Side-chain mutations in a minibinder directed at a GGDEF domain-containing protein

The surface covered by the binder lay mainly on two helices of a GGDEF domain-containing protein from Aeromonas caviae, and extended onto neighbouring loops and a strand near the C-terminus. It mixed nonpolar patches with acidic and basic side chains. A 90-residue minibinder was altered against this surface one mutation at a time, each step starting from the best design so far, here called the working design. Binding was never measured, and all structures and outcomes were computed predictions.

Target sequence: MLLLDVDHFKKVNDQLGHHVGDSVLTGVAQCIEEQLRSLDRVGRNGGEEFLVLLPDTLLGEAVEVAERIRLAVACLEIEGVPADHPIHISIGCAQYKPEDDNLGELVRRADEAMYEAKLAGRNRVMTAR

Starting binder sequence: RKNSEPVARSSVREGNVFISIFALRIRKKVMVGLLFVDYETGAWTIEEFKVPKERAKTLEEILEVMREIYEEYEEEMRERVEEAVEARRQ

Predicted structure:
């Protein structure tokens, strides 16, 4: 499972306008969908936050999917976004554990990893422990 | 019209290490990623490469670039993931 958050999204809206911010979210959503298989699922988990489910996927494959998404987003060309200020995302990656009593625990671990990605400087993937 | 498109990938597991090399076409560019992940600790490392336009015209050319990258950087990337494993264990 992946939790993804658009880096500095409030700044995008504040400096470039909500119209550009909406275009950023649309472009990011498209980048995510382009990296997924038919059984994978993506949904919004908040305003600038996305949740991705990867059935039957081991940690290495999940990190690869996350890195493909991150690279694709960093290369997005969106009208209104300066080429010298590309859009980045921070991603938390968690693999299901038998100790997870429900989906909420899996989400919590991915969220902690995403928070660590932001603290480490953003524009990166972090794996949950 | 897609913003990005997977072009090619190859992966293998050697013991506890997952190794993947992949290529993406992103608009007018082709990018290659070389990824090492340790399954035991979850530690990982990646290196990114831009394929020169003159070598990104055909799938055969892109696959050749991917092979060259793997051969040139494999040992360095193994060392980097081992360093990441040690850092995560501390």
């Amino acid at each position: 499972m992946l939790l993804l958050d658009v880096d500095h999204f409030k700044k995008v809206n504040d400096q470039l306008g909500h119209h550009v911010g909406d275009s950023v979210l649309t472009g990011v959503a498209q980048c995510i969908e382009e990296q997924l298989r038919s059984l994978d699922r993506v949904g919004r988990n908040g305003g600038e936050e996305f949740l991705v489910l990867l059935p039957d996927t081991l940690l290495g494959e999940a990190v690869e999917v996350a890195e493909r998404i991150r690279l694709a987003v960093a290369c997005l060309e969106i009208e209104g976004v300066p080429a010298d200020h590309p859009i980045h995302i921070s991603i938390g990656c968690a693999q299901y554990k038998p100790e997870d009593d429900n989906l909420g625990e899996l989400v919590r671990r991915a969220d902690e990893a995403m928070y660590e990605a932001k603290l480490a400087g953003r524009n990166r993937v972090m794996t949950a422990r | 019209r897609k913003n990005s498109e997977p072009v090619a990938r190859s992966s293998v597991r050697e013991g506890n290490v997952f190794i993947s090399i992949f290529a993406l076409r992103i608009r007018k560019k082709v990018m290659v990623g070389l990824l090492f992940v340790d399954y035991e600790t979850g530690a990982w490392t990646i290196e990114e490469f831009k394929v020169p336009k003159e070598r990104a015209k055909t799938l055969e050319e892109i696959l050749e670039v991917m092979r060259e990258i793997y051969e040139e950087y494999e040992e360095e990337m193994r060392e980097r993931v081992e360093e990441a494993v040690e850092a995560r264990r501390q």

In the starting model, the binder laid a β-sheet across the target helix running from L59 to C75. The binder's N-terminal loop reached target Q30, E34 and Q35 on the other helix, while binder G42, W44 and R88 met the target's C-terminal segment.

Step 1. If V37F were made, the prediction ran, binding to the target would probably be improved. On the binder's third strand, valine had rested against target G60 and V63; phenylalanine kept both contacts and also reached L59. Because glycine has no side chain, it leaves room on a helix surface, which the larger ring plausibly filled. Nearby hydrogen bonds shifted too: binder Y39 gained one to the backbone of target G60, and target T127 gained one from binder W44 while losing bonds from G42 and R88. V37F entered the working design.

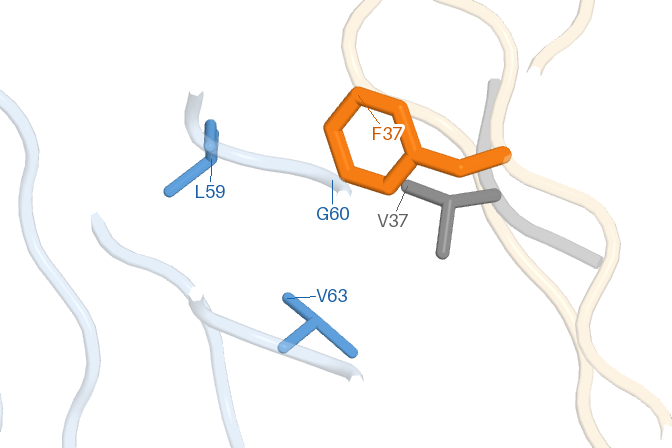
Binder mutation V37F, with the old side chain in gray, the new one in orange, and target L59, G60 and V63 in blue. Dashes in these pictures mark polar contacts in a single prediction; the text counts only contacts that most of the models share.

Step 2. Next to the working design, the S20A variant was predicted to bind the target worse. The serine, on the second strand, had formed a hydrogen bond with target E64, which alanine could only touch. Removing the hydroxyl probably left a partly covered carboxylate short of a polar partner. Contacts from binder I26 to target A72 and from binder W44 to target T127 also weakened or disappeared. Serine was retained.

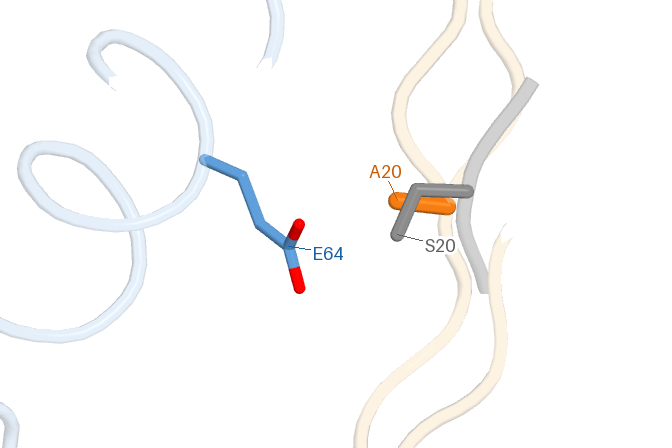
Binder mutation S20A beside target E64.

Step 3. The binder was changed by I26A, with no net effect on modelled binding. Isoleucine, further along the second strand, had touched target A72 and C75, whereas alanine reached only C75. Binder L24 took up the contact with A72, which may have compensated. The hydrogen bond from binder W44 to target T127 was lost here without evident cost, suggesting that it mattered little. The mutation was not carried forward.

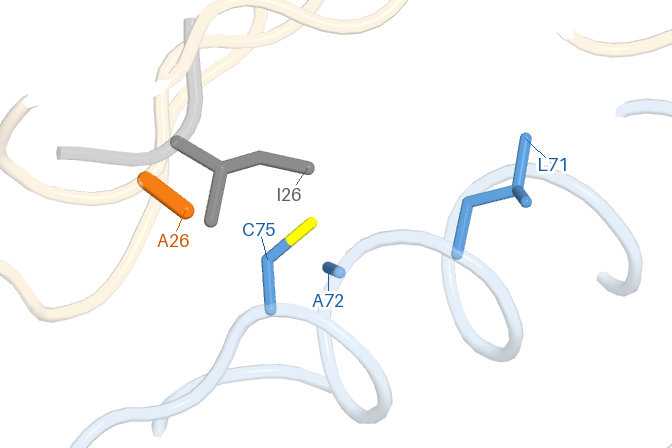
Binder mutation I26A with target L71, A72 and C75.

Step 4. Consider F22D, which worsened predicted binding by a wide margin. The phenylalanine had projected from the second strand onto target E64, R68 and L71, where a ring could cover both the leucine and the nonpolar stems of the charged residues. The variant could not be placed reliably on the target, so its contacts were unknown. Aspartate presumably gave up this packing while bringing a negative charge close to target E64. Phenylalanine stayed.

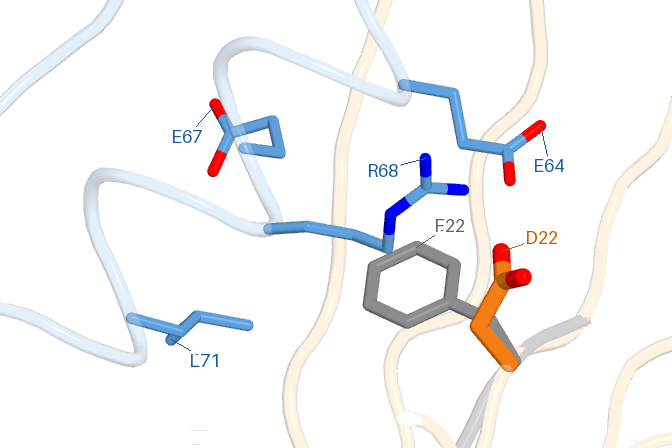
Binder mutation F22D, laid onto the working design's pose, with target E64, E67, R68 and L71.

Step 5. The R9E variant was expected to bind the target less avidly than the working design. Arginine, on the first strand, had lain against target E64 and formed a salt bridge with it, despite the nearby positive charge of target R68. Glutamate reversed the arrangement, pairing with R68 and facing a like charge in E64. The two bridges were apparently not equivalent, perhaps because the longer arginine also supplied packing. The working design kept R9.

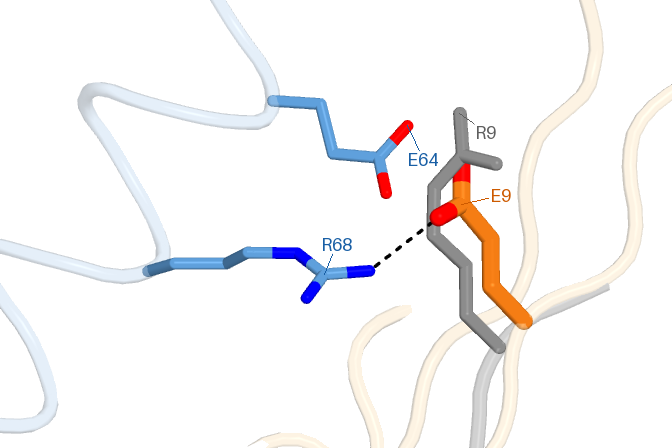
Binder mutation R9E with target E64 and R68.

Step 6. L35D left the binder's computed hold on the target far looser than that of the working design. Leucine, on the third strand, had sat against target V63 and E64, and no dependable arrangement of the complex emerged with aspartate. A likely reason was the cost of stripping water from a carboxylate only to set it beside a valine and another acid. The mutation was discarded.

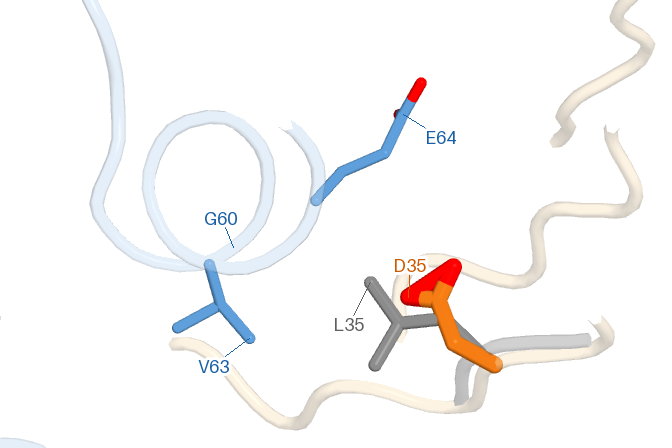
Binder mutation L35D, superposed on the working design's pose, with target G60, V63 and E64.

Step 7. If Y39F were made, binding was predicted to be severely compromised. This loop tyrosine had leaned on target L58 and G60 and formed a hydrogen bond with the G60 backbone. Phenylalanine preserved the packing but lacked the hydroxyl for that bond. Binder W44 also lost its bond to target T127, but that loss had been tolerated in step 3. The result therefore pointed to the hydroxyl as an anchor at the start of the target helix, and tyrosine was kept.

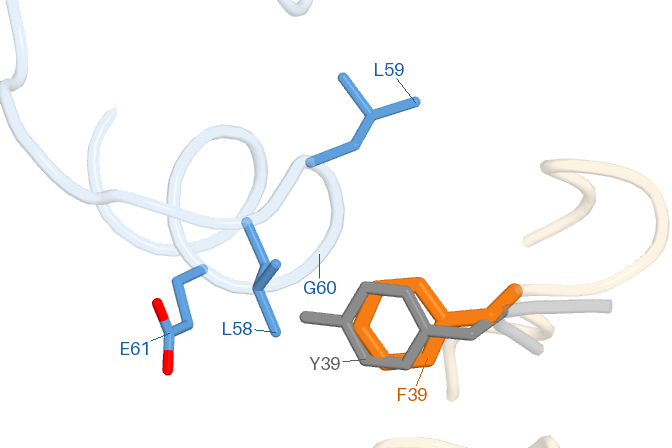
Binder mutation Y39F with target L58, L59, G60 and E61.

Step 8. Next to the working design, the E48M variant bound about equally well in the prediction. On the fourth strand, methionine kept glutamate's contact with target L71, but gave up both a salt bridge to target R70 and an unfavourable approach to target E67. These electrostatic changes may have cancelled. Elsewhere, binder I26 and M31 replaced F22 against L71, and binder N3 lost its hydrogen bond to target Q30. The working design was unchanged.

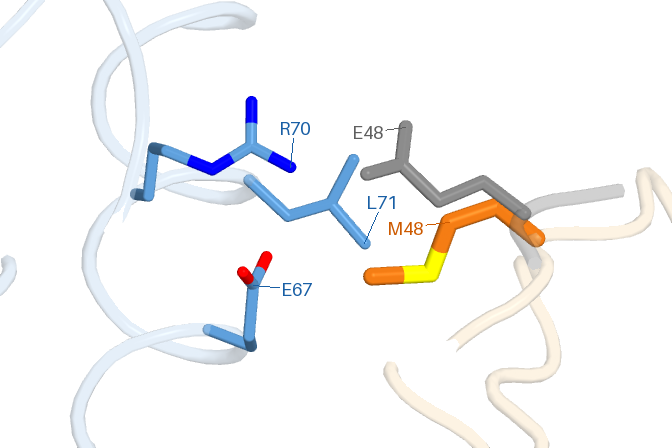
Binder mutation E48M with target E67, R70 and L71.

Step 9. The binder was changed by F37I, and a large impairment of predicted binding followed. Phenylalanine had spanned target L59, G60 and V63, whereas the isoleucine variant had no trustworthy placement. A branched side chain may have suited this shallow patch less well than a flat ring. However, the similarly branched valine had been accommodated in the starting design, and the contacts did not explain the size of the loss. F37 remained.

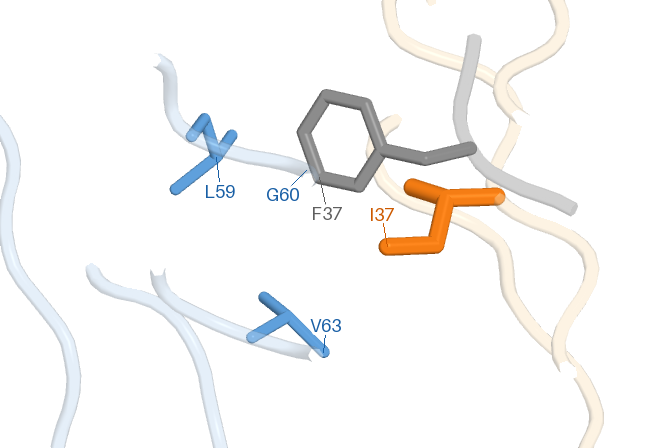
Binder mutation F37I with target L59, G60 and V63.

Step 10. Consider N3Y, which left modelled binding much as it was. In the N-terminal loop, asparagine had formed a hydrogen bond with target Q30 and touched target L76. Tyrosine exchanged that bond for packing against target G27 and Q30, while keeping the L76 contact and a backbone hydrogen bond to target E34. The exchange appeared roughly even, and the mutation was not adopted.

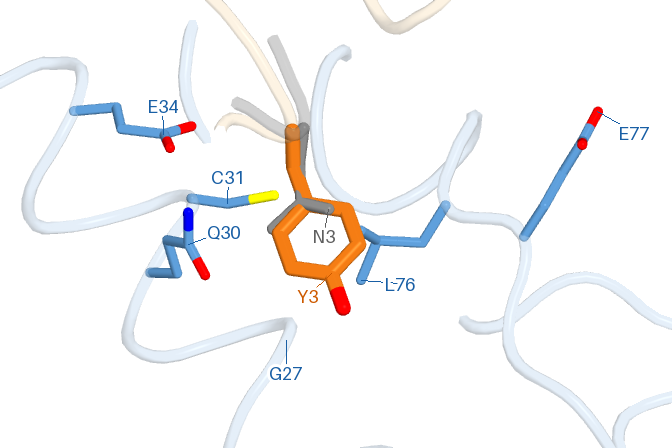
Binder mutation N3Y with target G27, Q30, C31, E34, L76 and E77.

Step 11. The S4L variant was predicted to bind less avidly than the working design. Serine had made hydrogen bonds to target E34 and Q35, with a further backbone bond to E34. Leucine made none of these and merely lay against target E34 and A72. The adjacent binder residue N3 also lost its contacts with target Q30, E34 and L76, suggesting that the small polar serine had positioned this stretch of loop. It was retained.

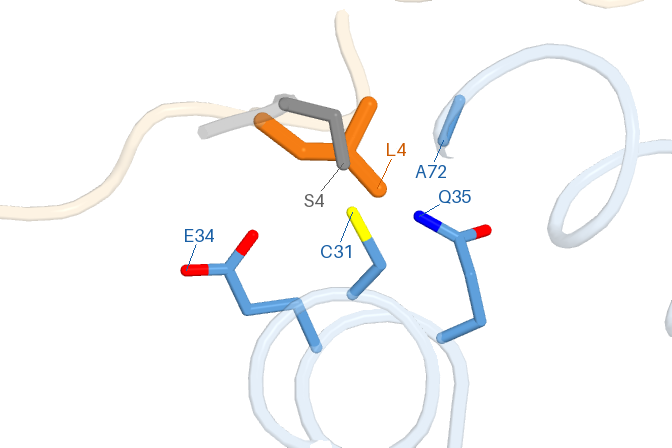
Binder mutation S4L with target C31, E34, Q35 and A72.

Step 12. Y39M left the predicted hold on the target much looser than that of the working design. Methionine found no lasting contact, so the packing against target L58 and G60 disappeared along with the hydrogen bond to the G60 backbone. Together with step 7, this suggested that the site needed a hydroxyl held in place by a rigid ring, which neither nonpolar replacement offered. Y39 again stayed.

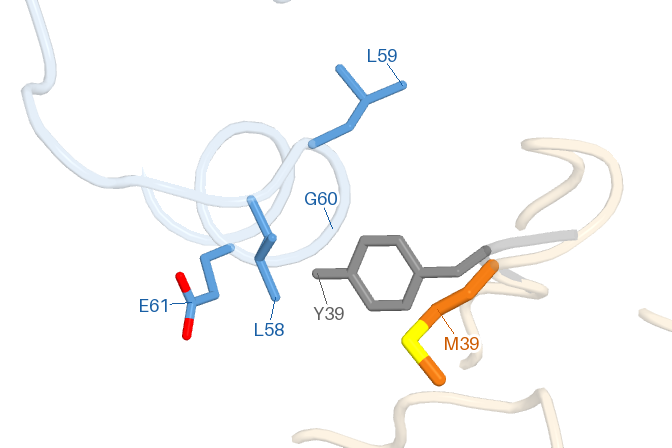
Binder mutation Y39M with target L58, L59, G60 and E61.

Step 13. If F37Y were made, binding was expected to be compromised. Tyrosine touched target L59, G60 and V63 just as phenylalanine had, and only the apparently dispensable bond from binder W44 to target T127 was lost. The contacts thus offered little explanation, although the added hydroxyl found no partner on the target and may have been costly to accommodate. The mutation was set aside.

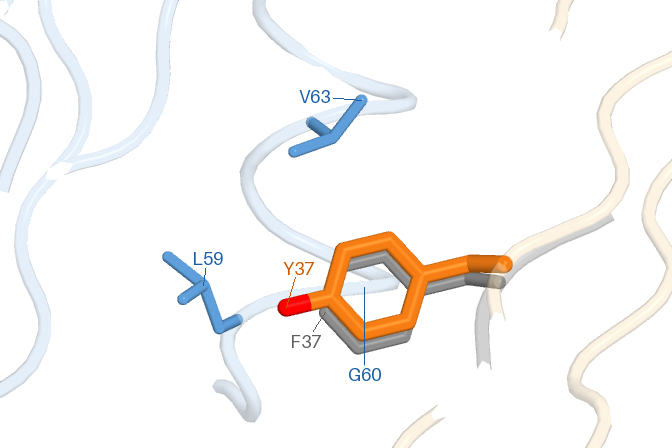
Binder mutation F37Y with target L59, G60 and V63.

Step 14. Next to the working design, the K2E variant was computed to bind worse. Lysine, in the N-terminal loop, had only grazed target E34, and glutamate made no persistent contact. So light a contact hardly accounted for the result, but charges act at a distance, and repulsion from E34 was a plausible cause. Lysine was kept.

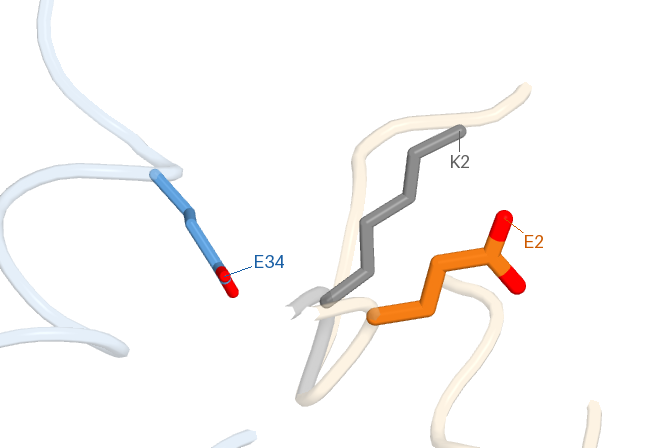
Binder mutation K2E near target E34.

Step 15. The binder was changed by F37Q, and what followed was a severe impairment of modelled binding. Glutamine still touched target G60 and V63 and added a hydrogen bond to the G60 backbone, but no longer reached L59. Binder F18 also came away from target G60 and E61, and new contacts made by binder M31 and W44 did not make up the difference. Of the residues tried at position 37, a wholly nonpolar aromatic ring seemed the best match, and it remained in the working design.

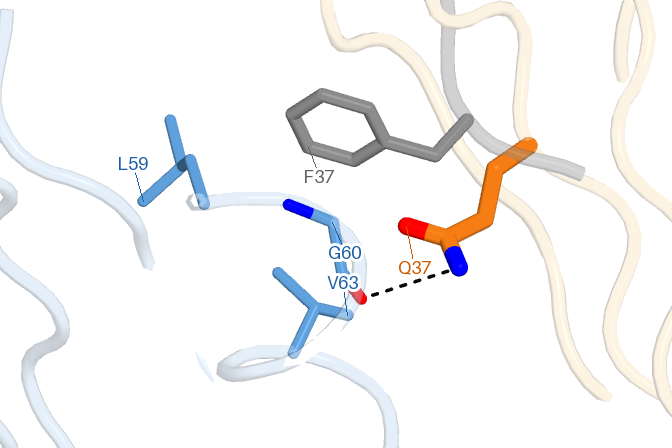
Binder mutation F37Q with target L59, G60 and V63.

Step 16. Consider N3L, which improved predicted binding. Leucine gave up asparagine's hydrogen bond to target Q30, settled against target G27, Q30 and L76, and preserved the backbone bond to target E34. Elsewhere, binder F22 gained contact with target E67, and binder W44 lost its bond to target T127. Tyrosine had reached the same residues from position 3 without benefit, so the contacts alone did not explain the gain; the smaller aliphatic side chain may simply have fitted more closely. N3L joined V37F in the working design.

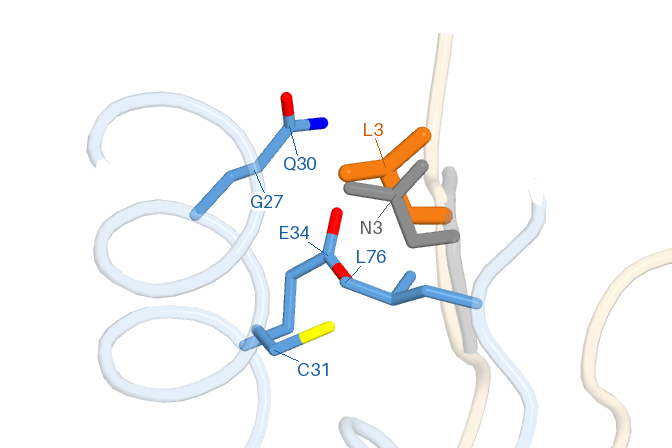
Binder mutation N3L with target G27, Q30, C31, E34 and L76.

Step 17. The W44H variant was expected to bind far more avidly than the working design. Tryptophan, on the fourth strand, had covered target V63, E67, V125 and T127. Histidine stayed against both valines and formed a hydrogen bond with E67, while binder G42 and R88 gained hydrogen bonds to target T127. The smaller polar ring probably gave E67 a partner and also let the target's C-terminal strand sit closer to the binder. W44H was carried forward.

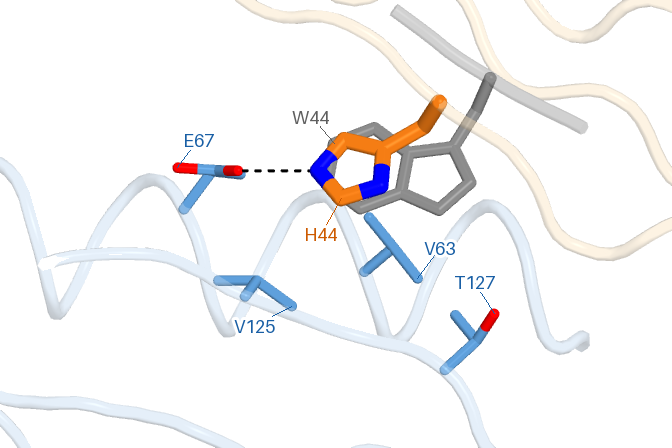
Binder mutation W44H with target V63, E67, V125 and T127.

The best design overall combined N3L, V37F and W44H. It was predicted to bind far better than the starting design, and its interface was modelled with confidence.

Final binder sequence: RKLSEPVARSSVREGNVFISIFALRIRKKVMVGLLFFDYETGAHTIEEFKVPKERAKTLEEILEVMREIYEEYEEEMRERVEEAVEARRQ

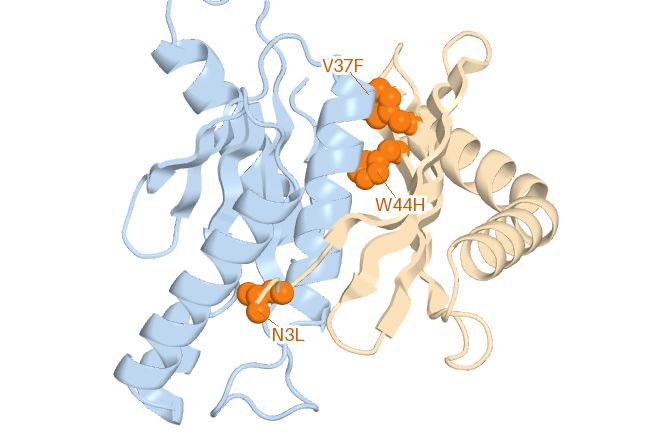
The whole final complex, with the target in pale blue, the binder in pale orange, and the side chains changed by N3L, V37F and W44H as orange spheres.

Taken together, the predictions favoured a nonpolar sheet face against the target's central contact helix, supported by well-placed polar groups. Binder F22 and L35 appeared to carry the packing between target V63 and L71, although each was tested only against aspartate. Phenylalanine was preferred at binder position 37, over target G60, and tyrosine at position 39, where it could bond to the target backbone. Target E64 was better served by binder R9 and S20 than by their replacements. At binder position 44, a compact ring able to bond with target E67 outperformed a bulkier one. In the N-terminal loop, the preference was for lysine at position 2, leucine at 3 and a small hydrogen-bonding serine at 4, whereas positions 26 and 48 in the sheet each tolerated the one substitution tried. The predictions disfavoured acidic side chains at binder positions 2, 9, 22 and 35, removal of the hydroxyls at 4, 20 and 39, and β-branched or polar side chains at 37.